The target is a pentapeptide repeat-containing protein from Ktedonobacterales, or possibly one domain of it.

Target sequence: MANQHHLNLLHRGCDTWNRWRKHHPQTRLNLRHADLSESNLSGIDFSETSLCEADLKDANLAEANLSGADLTNAVLIWTFLSRADLSEAKLRGADLSGADLSETNLVEADLSGASLTGAYLKEVDLSGANLQGANLNGAVLVNVNLEGVTLDGASLKGARLIGTKLTPRLAVASRA

The starting design was this 63-residue minibinder: MLKKYLVSAKGIKQGSEVTFHYFATGKSKEEVKKNMPPDAIEFVKKRKITNIEVVEIQEVELQ

In silico complex, binder last:
């Protein structure tokens, strides 16, 4: 359950939230189960914030700092995440269907079991990311390096790859 | 002859810039730049995206 004081802080606006974070860098903020759908959160500092099961559908998180955030089972359907930092984020079971992840940093993110159905991934850094069991059906990958990415059990049926090479194992999975 | 394109665009949502993407079919980049397809029009209306500007158009293979 989200902490009401942290929700109240967020409702004062992203600039207020970011200033508070700057002065309290060690405090882990709790926005679990928060309804943040359709919110303008561009540039917000959600680093290391608990957003488990939060609803971020159709939110604008462009250029947000989500590094180390816990987004386990969060709803990120149609979320705008271009140029966001999701390095080391926990996204296990998250629903990123239709999300725009252009130029995101997903270095060492845990996307195991996540849905990326129809998501747009242009020039995404997936170094060290875990996509085990992820659903990338219909996703669009543009200039993405998939070497060294954990993809066991991932599905890429109907995925479109533009300037993106598959490992031999993934080439078989994408044809279905 | 018709070709398939990946169109990258930007717009304004709640006062901030967002990017989005769609596929379009047409005879040329100029044609697809002028003619947003119905499903993309529906997408931007439902998502309340305005001030749309096409940023990039890439020809893609028909698969």

The site ran across successive repeats of the target, from loops bearing N40, D58, W78 and F80 to strands bearing Y120, K122, V140, R160 and I162. The binder met it with three strands, adjoining loops and its second helix. All structures and binding effects described here were computed, and none was measured. Each design was compared with the baseline, meaning the best design up to that point.

## Design 1: R47->E

R47->E, in the binder's second helix, was predicted to impair binding severely. The arginine had lain against target D58, W78 and F80, forming a salt bridge with D58 and a hydrogen bond to the W78 backbone. With glutamate, the binder could not be placed reliably. An acid beside D58 probably turned attraction into repulsion.

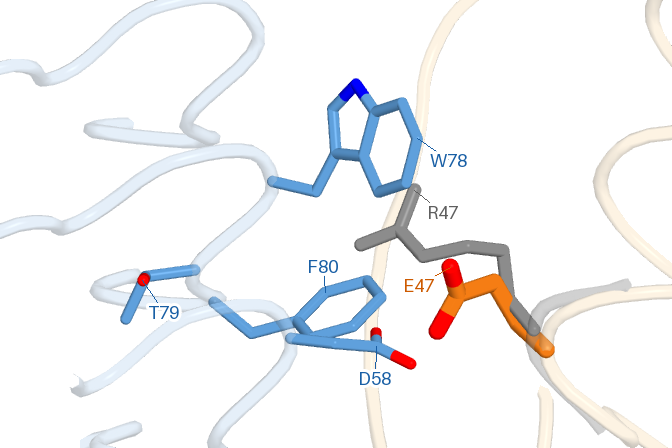
R47->E overlaid on the baseline pose near target D58, W78 and F80, with the old side chain gray, the new one orange and target residues blue. Dashes in these pictures mark polar contacts in a single prediction; the text counts only contacts that most of the models share.

## Design 2: V60->S

The loop change V60->S brought a large predicted loss of binding. Valine had rested against target I162, and the serine variant had no dependable docking position. A small hydroxyl side chain was presumably a poor substitute in this hydrophobic contact.

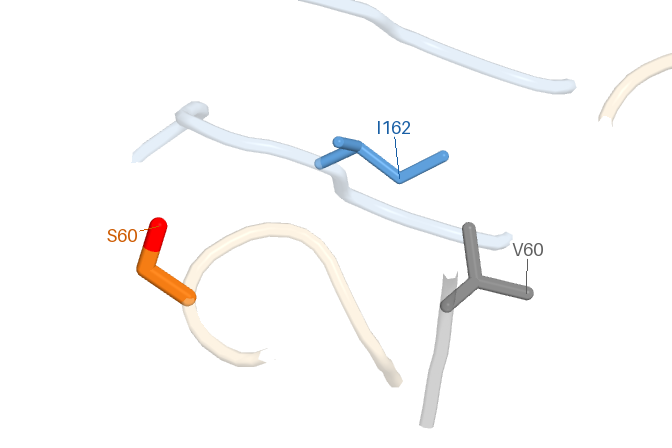
V60->S overlaid on the baseline pose beside target I162.

## Design 3: L6->V

L6->V, in the first strand, was predicted to impair binding. Leucine had only grazed target Y120, V142 and I162, whereas valine packed against Y120 and I162, and binder S8 gained a hydrogen bond to Y120. These added contacts did not explain the setback, and leucine stayed.

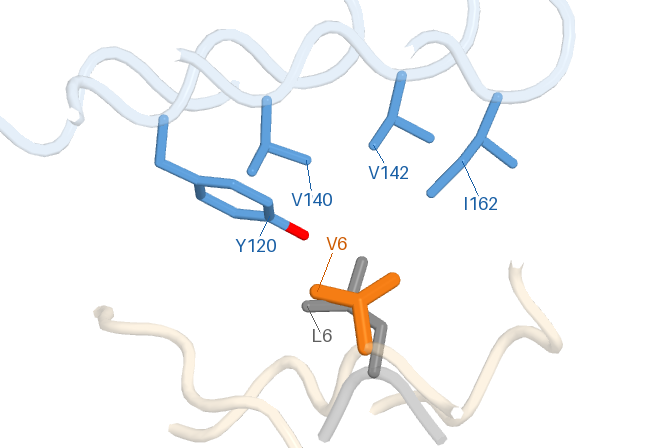
L6->V near target Y120, V140, V142 and I162.

## Design 4: E17->S

Predicted binding was essentially unchanged by E17->S in the second strand. Glutamate had made only glancing contact with target N60, A62 and R83, and serine still brushed the first two. Binder F23 picked up packing against I162. Position 17 seemed to contribute little in this background, and the change was not kept.

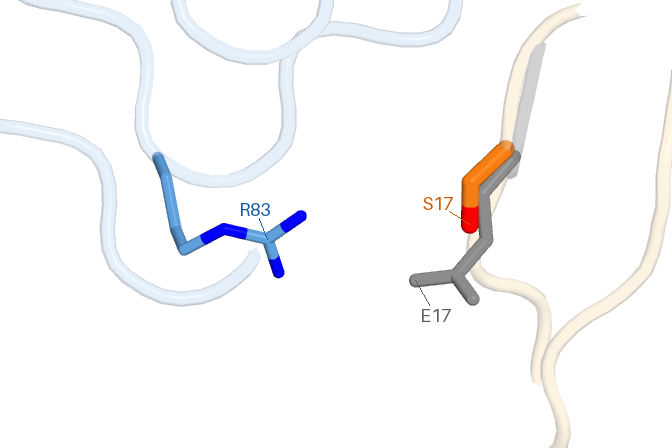
E17->S beside target R83.

## Design 5: H21->Q and R47->N

Together, H21->Q in the second strand and R47->N in the second helix were predicted to impair binding greatly. The histidine had packed against target Y120, and the arginine against D58, W78 and F80. No trustworthy pose emerged. Asparagine lacks arginine's reach and charge, which might have been enough, but the two effects could not be separated.

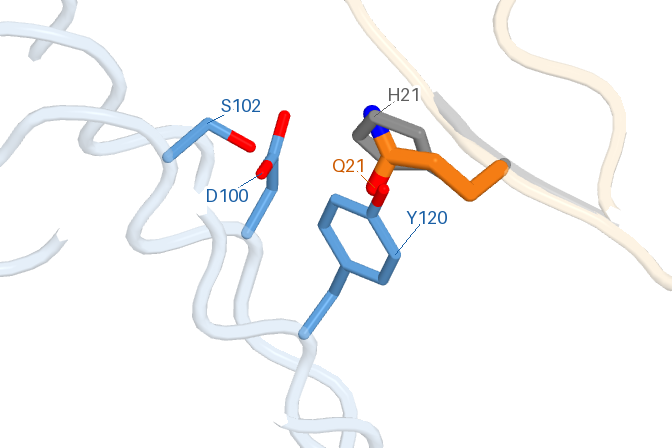
H21->Q overlaid on the baseline pose near target D100, S102 and Y120.

## Design 6: K13->E

K13->E, in the first strand, was predicted to impair binding sharply. Lysine had paired with target D58 and lain against F80, while the glutamate variant's placement was uncertain. Either losing the salt bridge or bringing a negative charge near D58 could have been responsible.

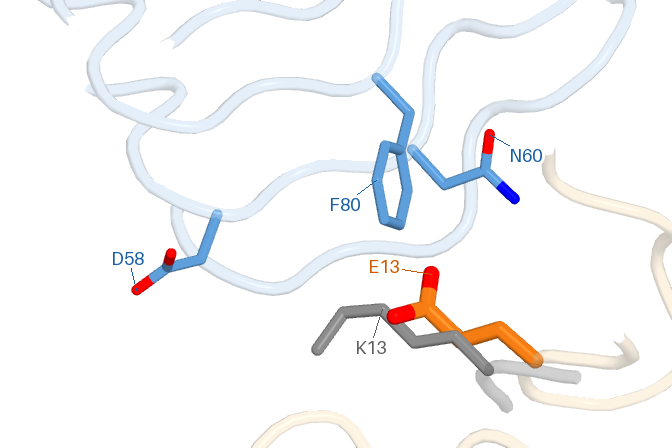
K13->E near target D58, N60 and F80.

## Design 7: K13->N

At the same position, K13->N left predicted binding about where it was. Asparagine gave up the salt bridge to target D58 but still packed against F80. The bridge therefore looked dispensable, and glutamate had more likely failed through repulsion. The baseline kept its lysine.

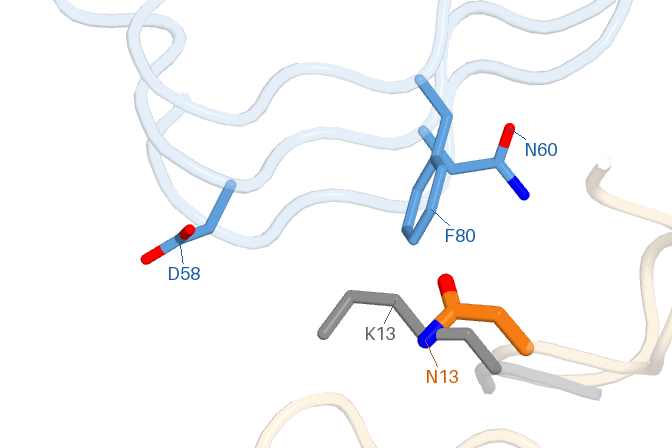
K13->N near target D58, N60 and F80.

## Design 8: R47->Y

With R47->Y in the second helix, predicted binding fell steeply, and the model found no convincing pose. An aromatic ring might seem a natural partner for target W78 and F80, but tyrosine cannot replace the salt bridge to D58, and its rigid shape may not have fitted where arginine lay.

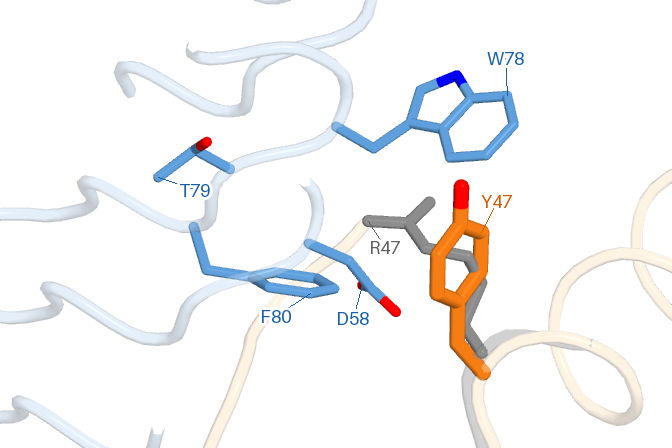
R47->Y overlaid on the baseline pose near target D58, W78 and F80.

## Design 9: S8->D

S8->D, in the first strand, was predicted to improve binding. Serine had made no consistent contact with the target. Aspartate hydrogen-bonded to Y120, formed a salt bridge with K122 and packed against both. A short carboxylate apparently suited this pairing of a hydroxyl donor and a positive charge. This design became the baseline.

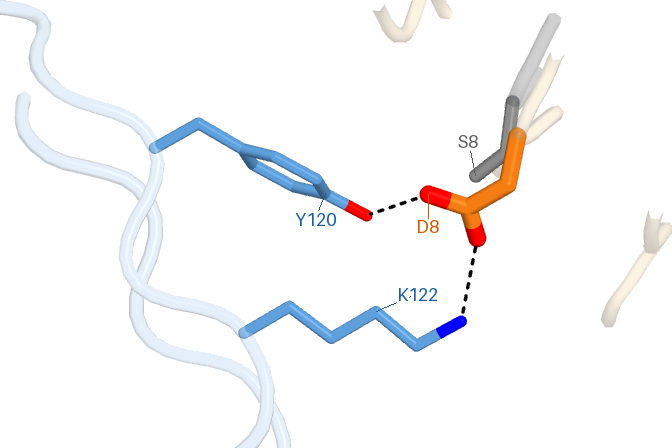
S8->D beside target Y120 and K122.

## Design 10: K13->M and E61->P

Combining K13->M in the first strand with E61->P in the terminal loop was predicted to improve binding. Methionine kept the packing against target F80 without the D58 salt bridge. Where glutamate had made no lasting contact, the backbone of P61 hydrogen-bonded to target R160.

Binder F43 also came against F80 as I49 left it, while D8 lost its packing on K122 and R47 its hydrogen bond to the W78 backbone. Methionine may have suited the aromatic surface, and proline may have steadied the loop, but neither was tried alone. Both were carried forward.

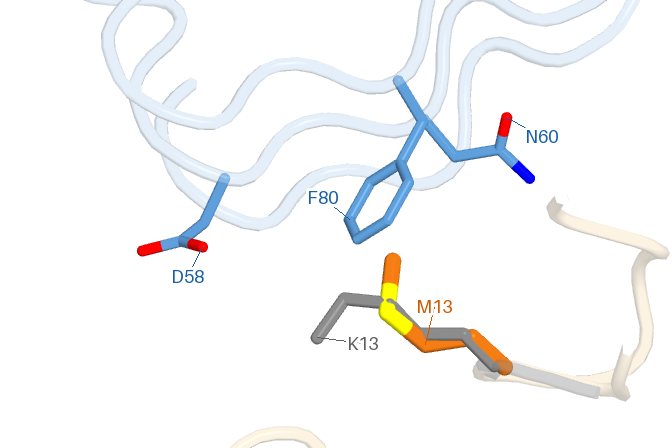
K13->M near target D58, N60 and F80.

## Design 11: R47->L

R47->L was predicted to impair binding heavily. In the new baseline, this helix arginine still bridged to target D58 and packed against W78 and F80. With leucine, the pose became unreliable, suggesting that hydrophobic bulk could not stand in for a long, positively charged side chain.

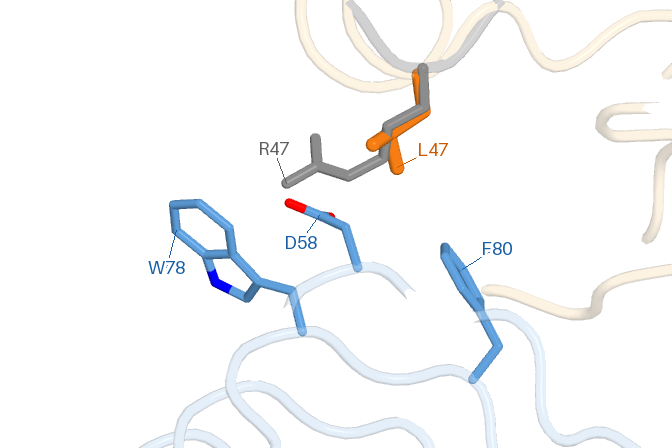
R47->L overlaid on the baseline pose near target D58, W78 and F80.

## Design 12: F23->L

A large predicted impairment of binding followed F23->L in the second strand. Phenylalanine had packed against target V140 and R160, but leucine merely skimmed R160. Hydrogen bonds from binder S16 to target S42 and from binder Q63 to the A159 backbone did not compensate. The broad ring probably covered a surface that leucine could not.

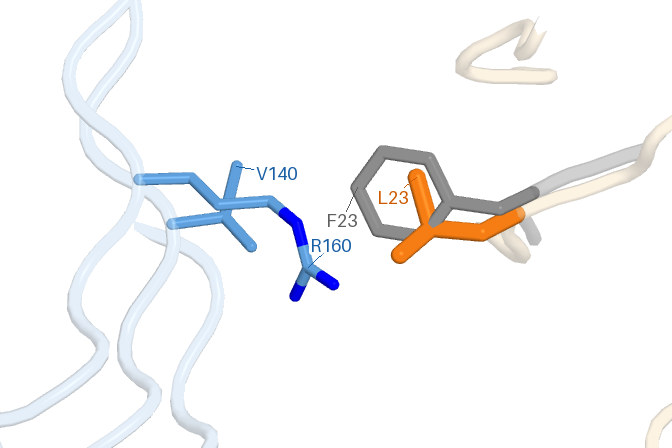
F23->L beside target V140 and R160.

## Design 13: E17->Q and F23->L

Pairing E17->Q with F23->L, both in the second strand, was also predicted to impair binding severely. In this baseline E17 formed a salt bridge with target R83, which glutamine reduced to slight contact with A62 and R83. Leucine again lost the ring's packing. Binder L6 gained contact with V140, while V60 lost I162. Since F23->L had been so damaging alone, little could be concluded about glutamine.

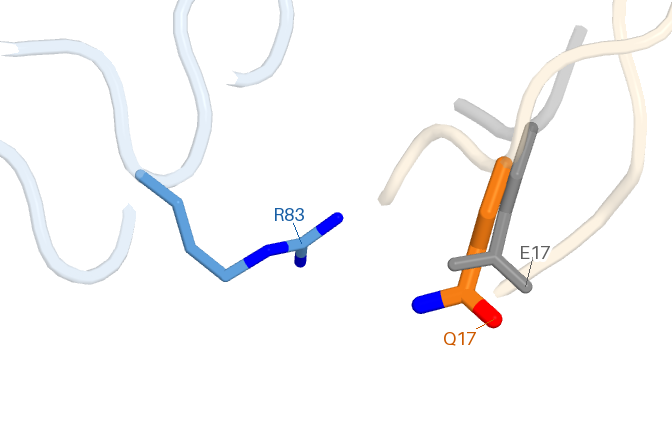
E17->Q beside target R83.

## Design 14: V60->Q

V60->Q, in the terminal loop, was predicted to impair binding substantially. Glutamine scarcely reached target I162, against which valine had packed. Polar side chains both short and long had now fared badly here, pointing to a need for a hydrophobic partner for I162.

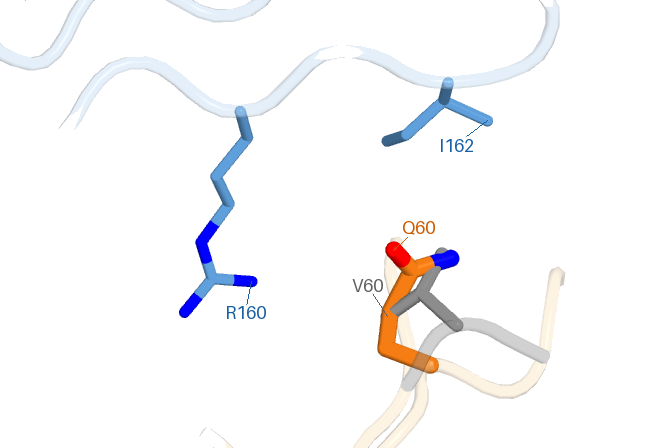
V60->Q near target R160 and I162.

## Design 15: E17->I and F20->Q

Binding was predicted to be far weaker with the second-strand changes E17->I and F20->Q. Isoleucine lost the salt bridge to target R83, while position 20 only brushed D100 before and after. Along the strand, binder S16 traded its hydrogen bond to N40 for one to S42, V18 lost its packing on N60, and T19 lost its hydrogen bond to S82. Binder I49 regained F80.

The strand may have shifted, perhaps because F20 had supported the binder's own fold, but neither change could be singled out.

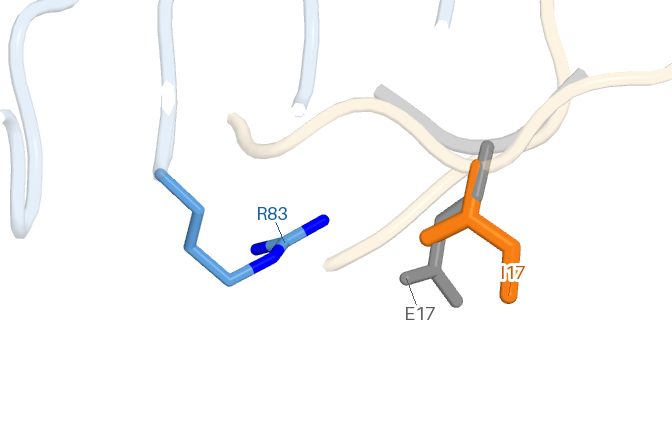
E17->I beside target R83.

## Design 16: E56->Y

E56->Y, in the third strand, made no appreciable difference to predicted binding. Glutamate had formed a salt bridge with target K122, and tyrosine made no stable contact. Binder D8 also paired with K122 in the baseline, which may have made this bridge redundant. E56 was retained.

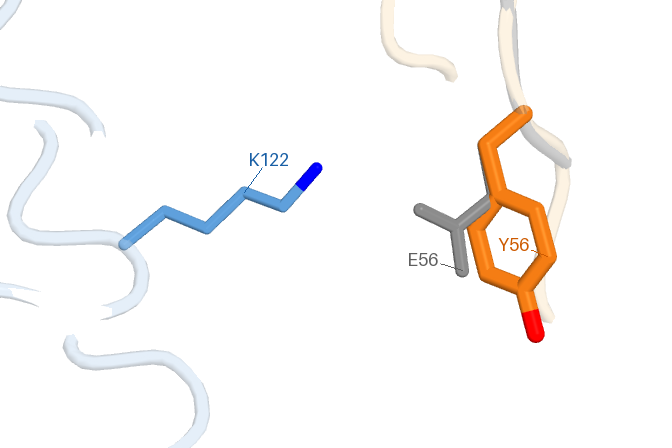
E56->Y beside target K122.

## Design 17: H21->F

H21->F, in the second strand, was predicted to impair binding greatly. Histidine had packed against target Y120, and phenylalanine packed against both Y120 and V140, so the contacts offered no clear explanation. Histidine's smaller size or its polarity may have mattered.

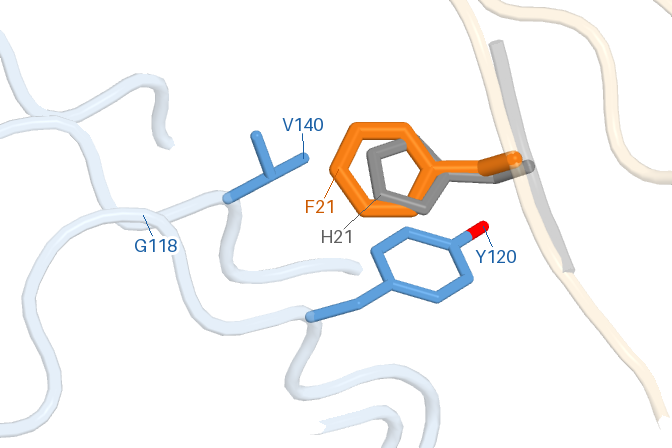
H21->F near target G118, Y120 and V140.

## Design 18: R47->V

For R47->V in the second helix, the prediction was a severe loss of binding, with no credible pose. Valine offers neither a charge for target D58 nor much reach across W78 and F80. Like the other replacements, it suggested that this spot needed arginine's combination of length and charge.

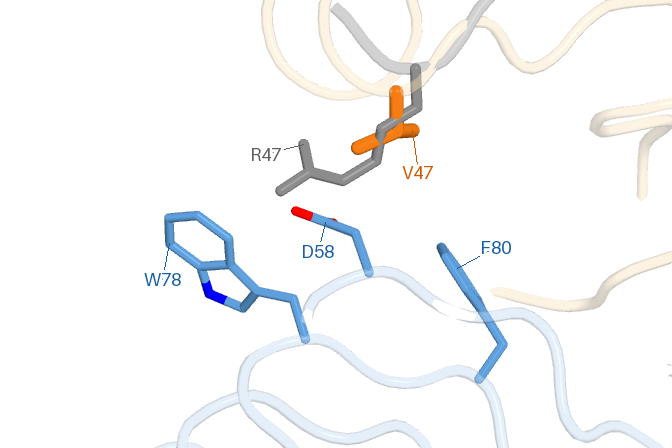
R47->V overlaid on the baseline pose near target D58, W78 and F80.

## Design 19: K4->Q

K4->Q, in the first strand, was predicted to improve binding. Lysine had held a positive charge close to target R160, whereas neutral glutamine hydrogen-bonded to it. The gain plausibly came from exchanging a repulsion for a favorable polar contact, and the change was kept.

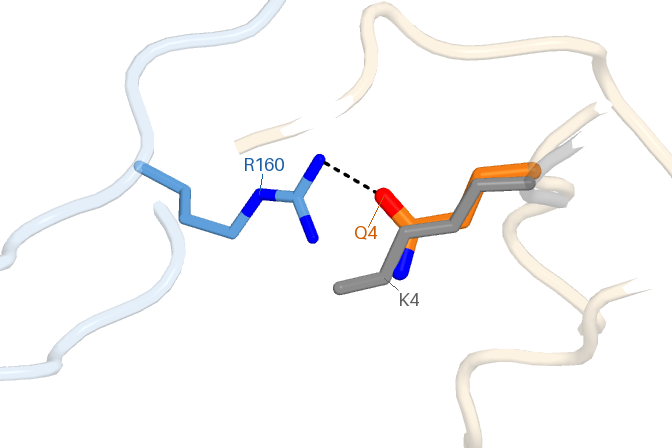
K4->Q beside target R160.

## The resulting design

The best design overall carried K4->Q, S8->D, K13->M and E61->P. It was predicted to bind far better than the starting design, with a confidently modelled interface.

Final sequence: MLKQYLVDAKGIMQGSEVTFHYFATGKSKEEVKKNMPPDAIEFVKKRKITNIEVVEIQEVPLQ

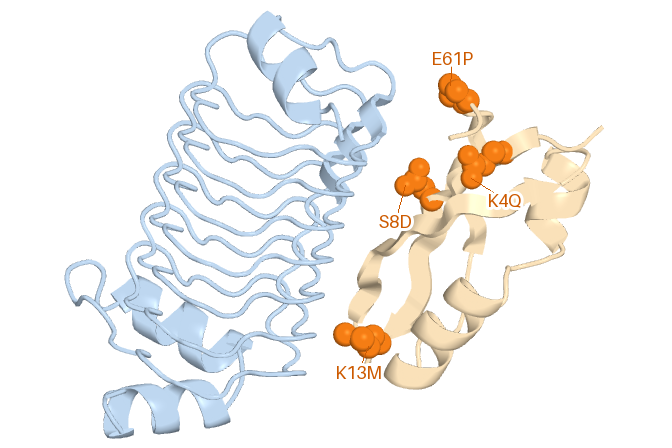
The whole final complex, with the target pale blue, the binder pale orange and the side chains that differ from the start as orange spheres.

## What the target wants

The predictions favored arginine at binder position 47, spanning target D58, W78 and F80. They also favored phenylalanine at 23 against V140 and R160, hydrophobic valine at 60 against I162, and histidine at 21 and leucine at 6 beside Y120. Near the target's basic residues, they preferred aspartate at 8 for K122 and Y120, and neutral glutamine at 4 for R160.

Position 13 tolerated uncharged side chains that packed on F80, with methionine favored in combination with proline at 61. Binder Q14, S16, V18 and T19 contacted the target's loops but were never varied. The salt bridges from positions 13 and 56 appeared expendable.

The predictions argued against acids near target D58, lysine beside R160, polar residues at binder position 60 and a smaller aliphatic residue at 23. They also cautioned against adding packing for its own sake, since valine at 6 and phenylalanine at 21 both touched more of the target yet were predicted to bind less well.